# Mutating an antibody Fv against a bacterial GTP pyrophosphokinase

The surface this antibody covered on its target, a bacterial GTP pyrophosphokinase, centered on a loop near the N-terminus. Glycines, an isoleucine and a proline lay there among polar residues, with charged side chains from nearby helices and loops around the edge.

Target sequence: MSNLERAIILATRAHAGQIDRSGQPYILHPLRVMLKMSSEEARIVAVLHDVLEDTDVTAHDLAAEGFSEEIVEAVQAMSRQEDEDYEDFVLRAKQNSLARTVKMADIEDNMDPSRNVEPSEKDMERLSKYGKALDELMTETENAR

Starting Fv: VH: QVQLVQSGAEVKKPGSSVKVSCKASGGSFSRQPISWVRQAPGQGLEWMGWILIQNGLTNYAQKFQGRVIITADESSNTAYMELNSLKSEDTAVYYCAKDDLEYDEEKGKMIPRGLSIWGQGTMVTVSS VL: DIVLTQTPLSLPVSLGDQASISCRSSQSLGENQAEFSFHWYLQKPGQSPKLLIYKVSERFSGVPDRFSGSGSGTDFTLKISRVEAEDLGVYFCSQTTPTQKFTFGAGTKLELK

Computed backbone of the complex, before any changes:
Amino acid sequence: MSNLERAIILATRAHAGQIDRSGQPYILHPLRVMLKMSSEEARIVAVLHDVLEDTDVTAHDLAAEGFSEEIVEAVQAMSRQEDEDYEDFVLRAKQNSLARTVKMADIEDNMDPSRNVEPSEKDMERLSKYGKALDELMTETENAR
Amino acid sequence: QVQLVQSGAEVKKPGSSVKVSCKASGGSFSRQPISWVRQAPGQGLEWMGWILIQNGLTNYAQKFQGRVIITADESSNTAYMELNSLKSEDTAVYYCAKDDLEYDEEKGKMIPRGLSIWGQGTMVTVSS
Amino acid sequence: DIVLTQTPLSLPVSLGDQASISCRSSQSLGENQAEFSFHWYLQKPGQSPKLLIYKVSERFSGVPDRFSGSGSGTDFTLKISRVEAEDLGVYFCSQTTPTQKFTFGAGTKLELK
Repeated sequence: MSNLERAIILATRAHAGQIDRSGQPYILHPLRVMLKMSSEEARIVAVLHDVLEDTDVTAHDLAAEGFSEEIVEAVQAMSRQEDEDYEDFVLRAKQNSLARTVKMADIEDNMDPSRNVEPSEKDMERLSKYGKALDELMTETENAR
Repeated sequence: QVQLVQSGAEVKKPGSSVKVSCKASGGSFSRQPISWVRQAPGQGLEWMGWILIQNGLTNYAQKFQGRVIITADESSNTAYMELNSLKSEDTAVYYCAKDDLEYDEEKGKMIPRGLSIWGQGTMVTVSS
Repeated sequence: DIVLTQTPLSLPVSLGDQASISCRSSQSLGENQAEFSFHWYLQKPGQSPKLLIYKVSERFSGVPDRFSGSGSGTDFTLKISRVEAEDLGVYFCSQTTPTQKFTFGAGTKLELK
């Protein structure tokens, strides 16, 4: 059985050398999202949420590391599929309760403004897209009635 | 207009160290790594590591981990590569090169575009 | 670690010939990574390498349209439609890992018959 410490080690190794827009280690983003979670399962999903999309780590690798099927499925739900429209991706992530919780925090972290940056037209479009996605994630699902 | 100018050739004895400089001029180097690549005589290219001058963040090839130290002086826009415990097989031309990272707005990440600008190279000869 | 295998290691040509150089990666980085991570360089004698192709198929500034790159997964190709004297030299493929480390192929020497 794997745990949070093993998830952090795996994510840090997988993202090593990747950098964000401001020149900082990319791993800081999954770590910030992880720290917003309140359960161990959500923290594990949060720290791993980009490894399938952004690294050579596979779902098989996660299973082999000992992460539960529930965790692997949530990380898969956080991973955008080829040619998937962003709005469809958000709706798919919403159907997984762990992924929904993590995706809201992920979007909030992505919306955090960087200092000294005047928003371009593309920045404003991106922030609008994120705002709509966050509103969708906050609404009650049909299955929850 | 971006140029990378390296320090001159060096002859070294086994067991010593060498420190090669790479001065960047003619443009912005913010958020763009400077890589070090070597080429032994008649051989191919071997990546050693990179540094971001702006904050000193480094990434090293596993082969050189523990032997190479890459540093920078932001005030002079200069990167340095120090290779320790030299052996005769370290005889090579050492290049610095700039990686043009591109911001991918859809993914929210910087992605590599390749080593677009290279220094002139520094020959380091290690012999008894 | 990713290993890049170039074939051939030596490619003798006559001026005006079409030339094709292959590069095979020891592992696929997935669709999203391979398209960003694969590059070609030319090194002429006594010179530093020069970037020719990035993102698998994008020509760097000033590179003639007789150069084209293609490929996906583990298999990548550089083609020269009509070899000119200025094209002679050693061609290197390169791939950047998801951890932003570079790997180079051993090189292909394009030379006159």

HC and LC mark the antibody's heavy and light chains, each numbered sequentially; residues with neither label belong to the target. Every variant was made from the incumbent, the best design up to that point, and compared with it. All structures and binding outcomes were computed, and none was measured at the bench.

## HC R31Y/LC T99S

HC R31, in CDR-H1, hydrogen-bonded to the backbone of R21 and leaned on S22, while LC T99, in CDR-L3, rested against A16. Given both mutations, the variant was expected to roughly equal the incumbent in binding.

The tyrosine lay against S22 and G23, the serine only brushed A16 and G17, and HC Q54 lost its bond to S22. Contacts gained elsewhere may have offset the losses. The starting design stayed.

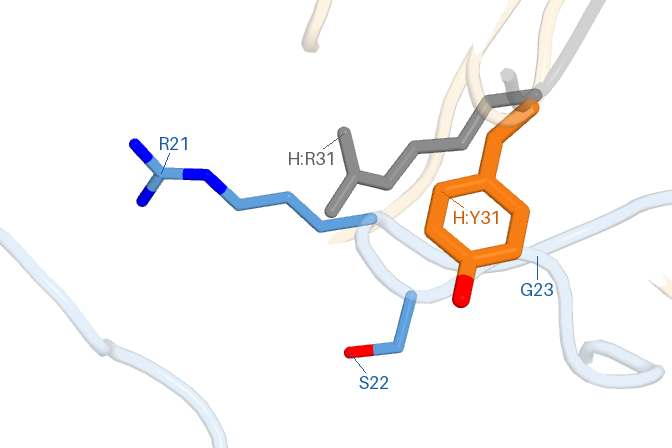
HC R31Y beside target R21, S22 and G23, with the old side chain in gray, the new one in orange and target residues in blue. Dashes in these pictures mark polar contacts in a single prediction; only those that persist from model to model count as bonds in the text.

## LC T99Y

Here the threonine against A16 became a tyrosine. This variant was predicted to bind the target worse.

It could not be placed reliably on the target, and was dropped. An aromatic ring may be too bulky so close to the loop's backbone.

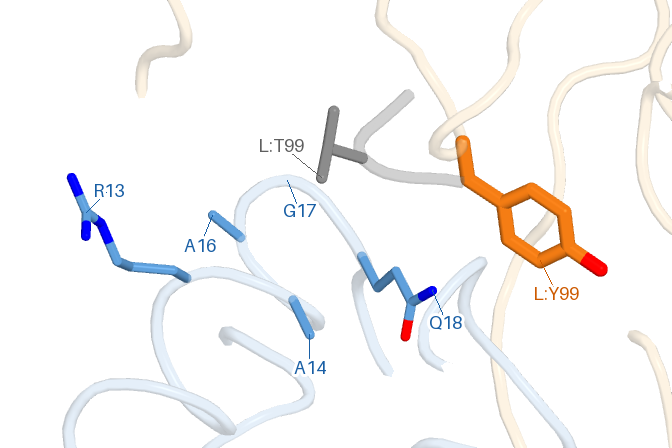
LC T99Y, laid onto the earlier design's pose, with target R13, A14 and A16 through Q18.

## LC P98Q

LC P98 touched T55 and made a backbone hydrogen bond to Q18. The computed call for glutamine was that binding stayed about flat.

The new residue lay against Q18 without that bond, and HC K107 gained a salt bridge to D54. Proline seemed replaceable, but with no predicted gain it stayed.

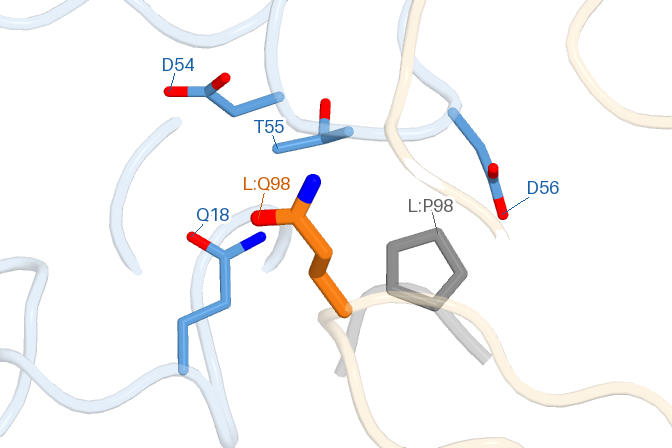
LC P98Q with target Q18, D54, T55 and D56.

## HC L52D

Consider an aspartate in place of HC L52, the CDR-H2 leucine nestled against I19 and G23. It worsened predicted binding sharply.

No dependable pose emerged, and the leucine stayed. Burying a carboxylate against a nonpolar patch strips away its water with little in return, a likely reason for the drop.

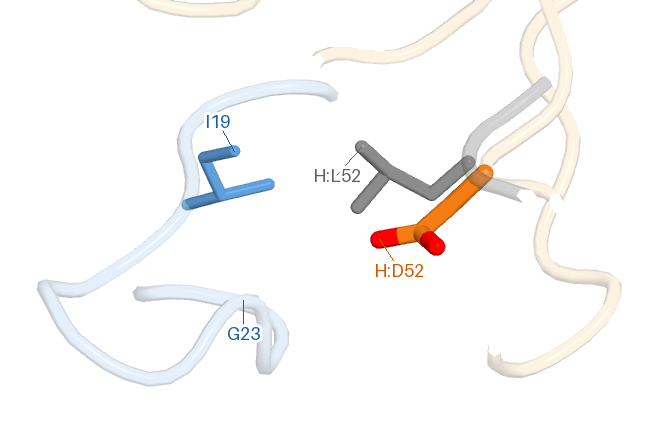
HC L52D, laid onto the earlier design's pose, with target I19 and G23.

## HC L57V

HC L57, also in CDR-H2, sat against the ring of P25. Valine was predicted to render the antibody far less potent at binding.

The complex was too uncertain to read contacts from. Valine is hydrophobic too, but shorter, so reach may have mattered. The mutation was discarded.

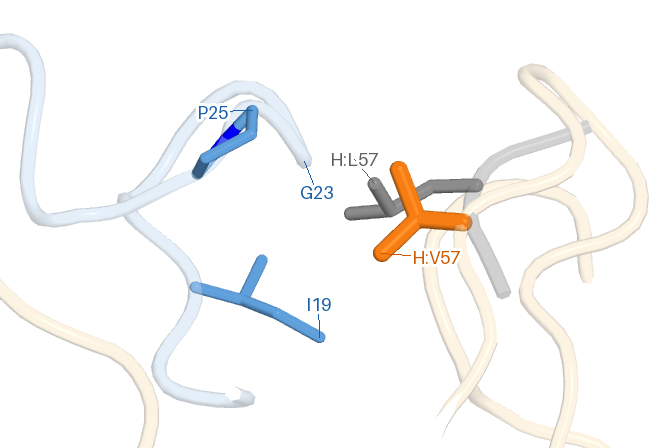
HC L57V with target I19, G23 and P25.

## HC G108S/LC Q100K

HC G108, in CDR-H3, just grazed Y26, and LC Q100 lay against G17. With serine and lysine in their places, the modelled grip loosened greatly.

The variant had no trustworthy pose and was set aside. A long, charged lysine might fit poorly against G17, but the serine's share could not be separated out.

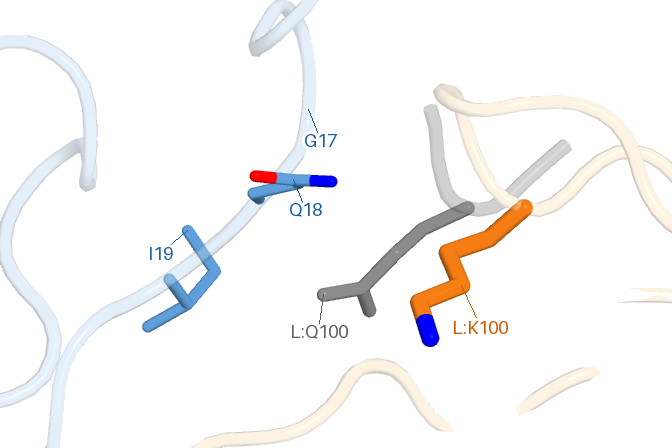
LC Q100K with target G17, Q18 and I19.

## HC R31A/L57S

This pair shortened HC R31, which contacted R21 and S22, and HC L57, which contacted P25. Given both mutations, the variant was expected to fall far short of the incumbent.

Its placement was uncertain, and neither mutation was kept. Since valine alone at HC 57 had been costly, the serine was a plausible culprit, though the alanine may have contributed.

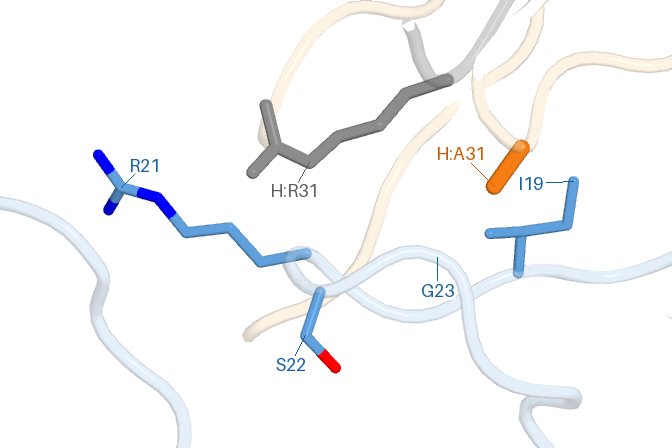
HC R31A with target I19, R21, S22 and G23.

## HC G108E/LC T99N

The glycine skimming Y26 became glutamate, and the threonine beside A16 became asparagine. This variant was predicted to bind the target better, and it became the incumbent.

HC E108 formed a salt bridge with K129 and both touched and hydrogen-bonded to Y130. LC N99 bonded to the backbone of A14 and A16. An acid suits that basic helix, and a compact amide suits exposed backbone, so either or both could have helped.

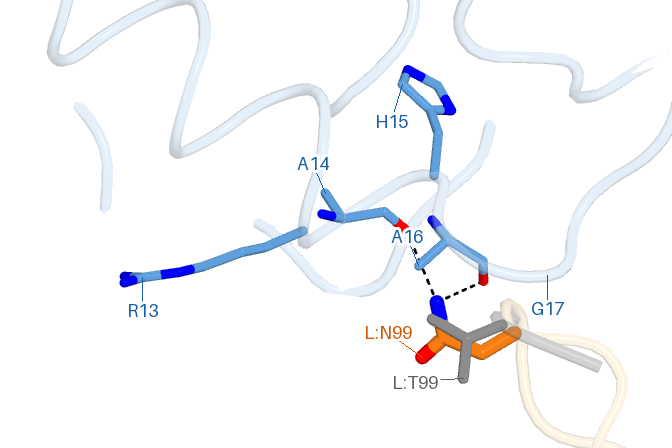
LC T99N with target R13 through G17.

## HC L57T/LC E31H

In the incumbent, HC L57 only lightly touched I19 and P25, and LC E31, in CDR-L1, had no lasting target contact. The computed call for the pair was that binding went down.

The threonine grazed only P25, the histidine found no steady partner, and HC E108 lost its bridge to K129. The result fitted a preference for leucine at HC 57, without isolating it. Both mutations were dropped.

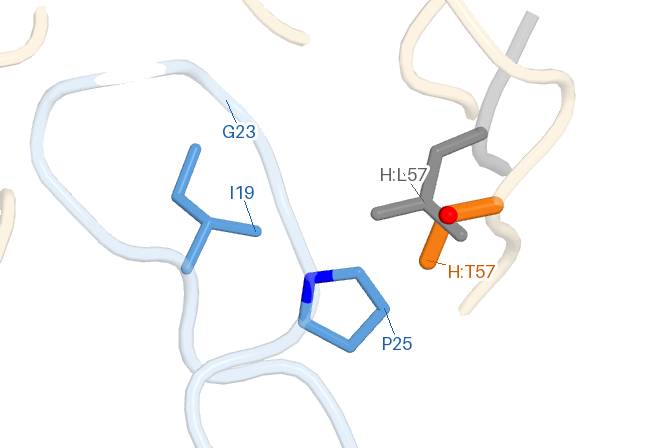
HC L57T with target I19, G23 and P25.

## HC E105Y/K109Q

Consider two CDR-H3 mutations, replacing HC E105, salt-bridged to R126, and HC K109, which held D54 through both its charge and a backbone hydrogen bond. Together they were predicted to improve binding, and both were carried forward.

HC Y105 lay along K122, D123 and R126 and hydrogen-bonded to R21, S120 and D123. HC Q109 bonded to Q18 and D54 and rested against Q18 and Y26. Neutral side chains that combine close contact with hydrogen bonding may have suited this mixed-charge surface, though neither could be credited alone.

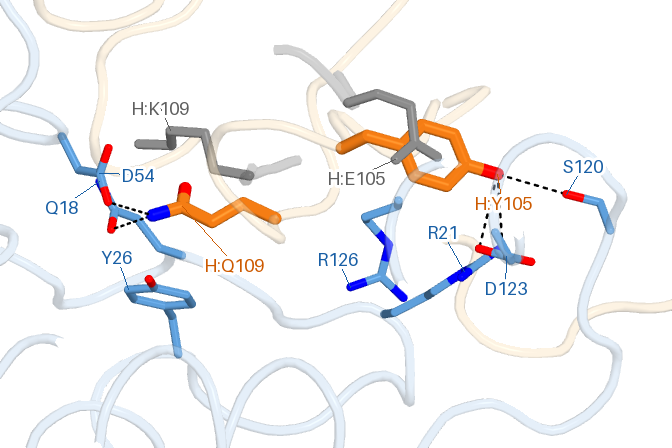
HC E105Y/K109Q with target Q18, R21, Y26, D54, S120, D123 and R126.

## HC K107S

HC K107 had a salt bridge to D54, a hydrogen bond to the backbone of E53, and another from its own backbone to Y26. Serine was predicted to render the antibody more potent at binding, and this variant took over as incumbent.

Of those contacts, only the Y26 bond survived, while LC N99 gained a bond to the backbone of R13. The contacts did not readily explain the gain. Perhaps immobilizing and dehydrating a lysine had cost more than its salt bridge returned.

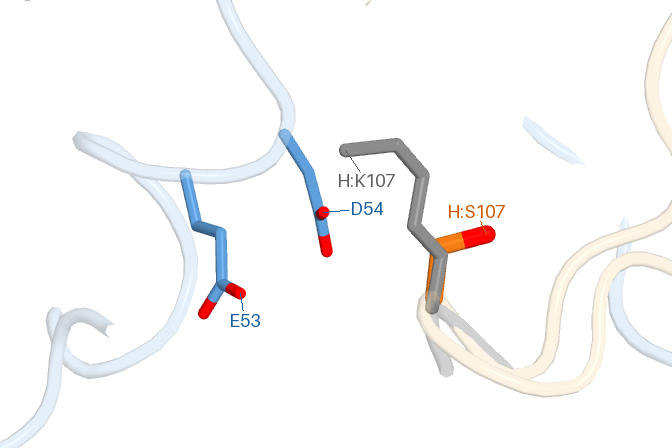
HC K107S with target E53 and D54.

## HC Q109V

HC Q109 linked Q18 and D54 by hydrogen bonds while touching Y26. With valine there, the modelled grip loosened greatly.

Valine kept only the Y26 contact. Lysine and glutamine had both reached D54, so the site appeared to need a long side chain with a polar tip. Glutamine stayed.

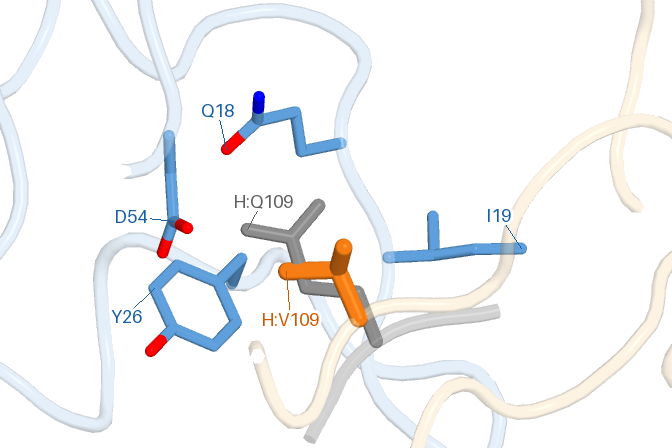
HC Q109V with target Q18, I19, Y26 and D54.

## LC Q33S

LC Q33, in CDR-L1, hydrogen-bonded to the backbone of T55. Given serine instead, the variant was expected to about match the incumbent.

The serine made no persistent contact, suggesting that this peripheral bond had been worth little. The incumbent stood.

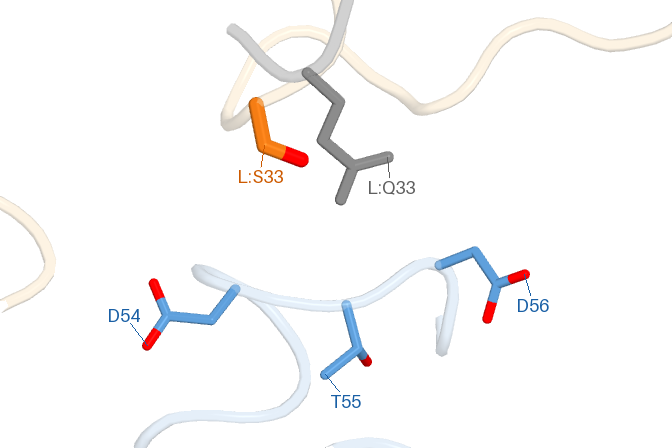
LC Q33S with target D54, T55 and D56.

## HC Y103D/E108W

HC Y103 lay against R21. HC E108 by now touched N110, formed a salt bridge with R126 and hydrogen-bonded to Y130. The double mutant was predicted to bind much worse.

The aspartate made a salt bridge with R21, but the tryptophan turned to R21 and R115, abandoning the glutamate's partners, and HC Y105 lost its bond to D123. The new ion pair apparently could not make up for a lost ring, lost helix contacts, or both. The pair was discarded.

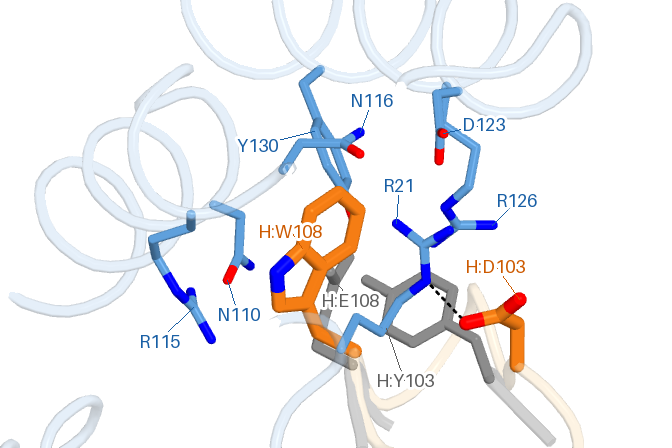
HC Y103D/E108W with target R21, N110, R115, N116, D123, R126 and Y130.

## HC Y103W/Y105H

Both tyrosines were exchanged for other rings, HC Y103 beside R21 and HC Y105 along K122, D123 and R126. The computed call was that binding went down.

Tryptophan still met R21. Histidine kept the helix contacts and bonded to D123 and R126, but lacked tyrosine's bonds to R21 and S120. That shorter reach or tryptophan's bulk might have been responsible, and neither mutation was kept.

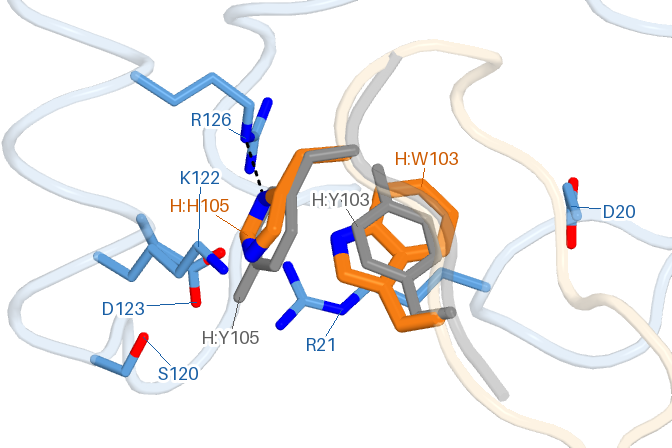
HC Y103W/Y105H with target D20, R21, S120, K122, D123 and R126.

## LC Q100N

Consider trimming one methylene from LC Q100, the glutamine against G17. This improved predicted binding, and the variant became the incumbent.

Asparagine kept the contact and added a hydrogen bond to the G17 backbone, although LC N99 lost its bond to R13. The shorter side chain likely held its amide at a better distance.

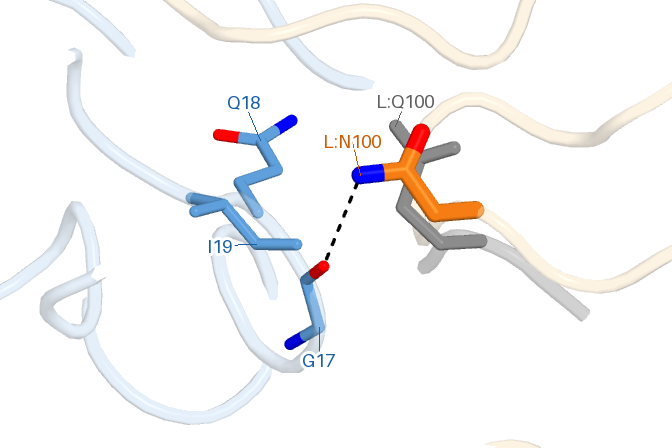
LC Q100N with target G17, Q18 and I19.

## HC Y103F/LC N32R

HC Y103, against R21, lost its hydroxyl, and LC N32, which had no stable target contact, became arginine. The pair was predicted to render the antibody more potent at binding, and both were kept.

Phenylalanine touched R126 as well as R21, and HC E108 also settled against R126, while HC Y105 lost its bond to S120. The new arginine found no steady partner. A plain ring fitting against target arginines is an appealing explanation, but an indirect effect of LC R32 could not be excluded.

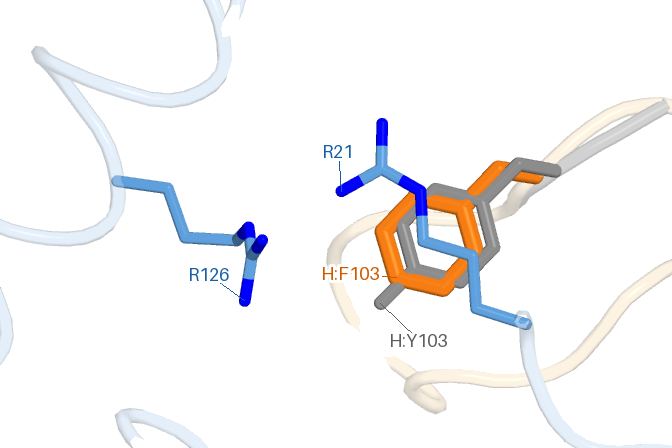
HC Y103F with target R21 and R126.

## The resulting design

The best design overall carried HC Y103F/E105Y/K107S/G108E/K109Q and LC N32R/T99N/Q100N. It was predicted to bind far better than the starting Fv, with a confidently modelled interface.

Final Fv: VH: QVQLVQSGAEVKKPGSSVKVSCKASGGSFSRQPISWVRQAPGQGLEWMGWILIQNGLTNYAQKFQGRVIITADESSNTAYMELNSLKSEDTAVYYCAKDDLEFDYESEQMIPRGLSIWGQGTMVTVSS VL: DIVLTQTPLSLPVSLGDQASISCRSSQSLGERQAEFSFHWYLQKPGQSPKLLIYKVSERFSGVPDRFSGSGSGTDFTLKISRVEAEDLGVYFCSQTTPNNKFTFGAGTKLELK

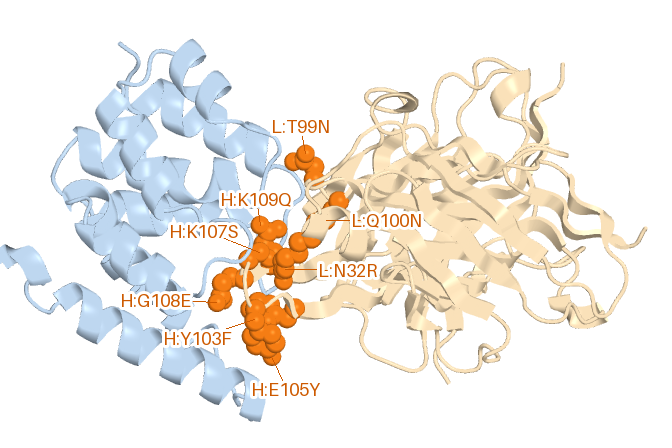
The whole final complex, with the target in pale blue, the antibody in pale orange and side chains that differ from the start as orange spheres.

## What this target wants from a binder

Along the target's A14 to P25 stretch, the predictions favored leucines at HC 52 and HC 57 to cover I19, G23 and P25, and compact amides at LC 99 and LC 100 to bond with exposed backbone. HC W50, Q54, N55 and M110 also held this stretch, and HC E106 paired with R80, though none of them was varied.

In CDR-H3, the favored set was phenylalanine at HC 103 against R21 and R126, tyrosine at HC 105 along the K122 helix, a small serine at HC 107, glutamate at HC 108 for R126 and Y130, and glutamine at HC 109 linking Q18 and D54. Apart from the serine, these arrived in paired mutations, so their individual contributions are less certain.

The predictions argued against a charge at HC 52, shorter side chains at HC 57, a large ring at LC 99 and a short hydrophobe at HC 109. They also cautioned against designing by salt bridges alone: predicted binding rose when HC 107 gave one up, and fell in the variant where HC 103 gained one.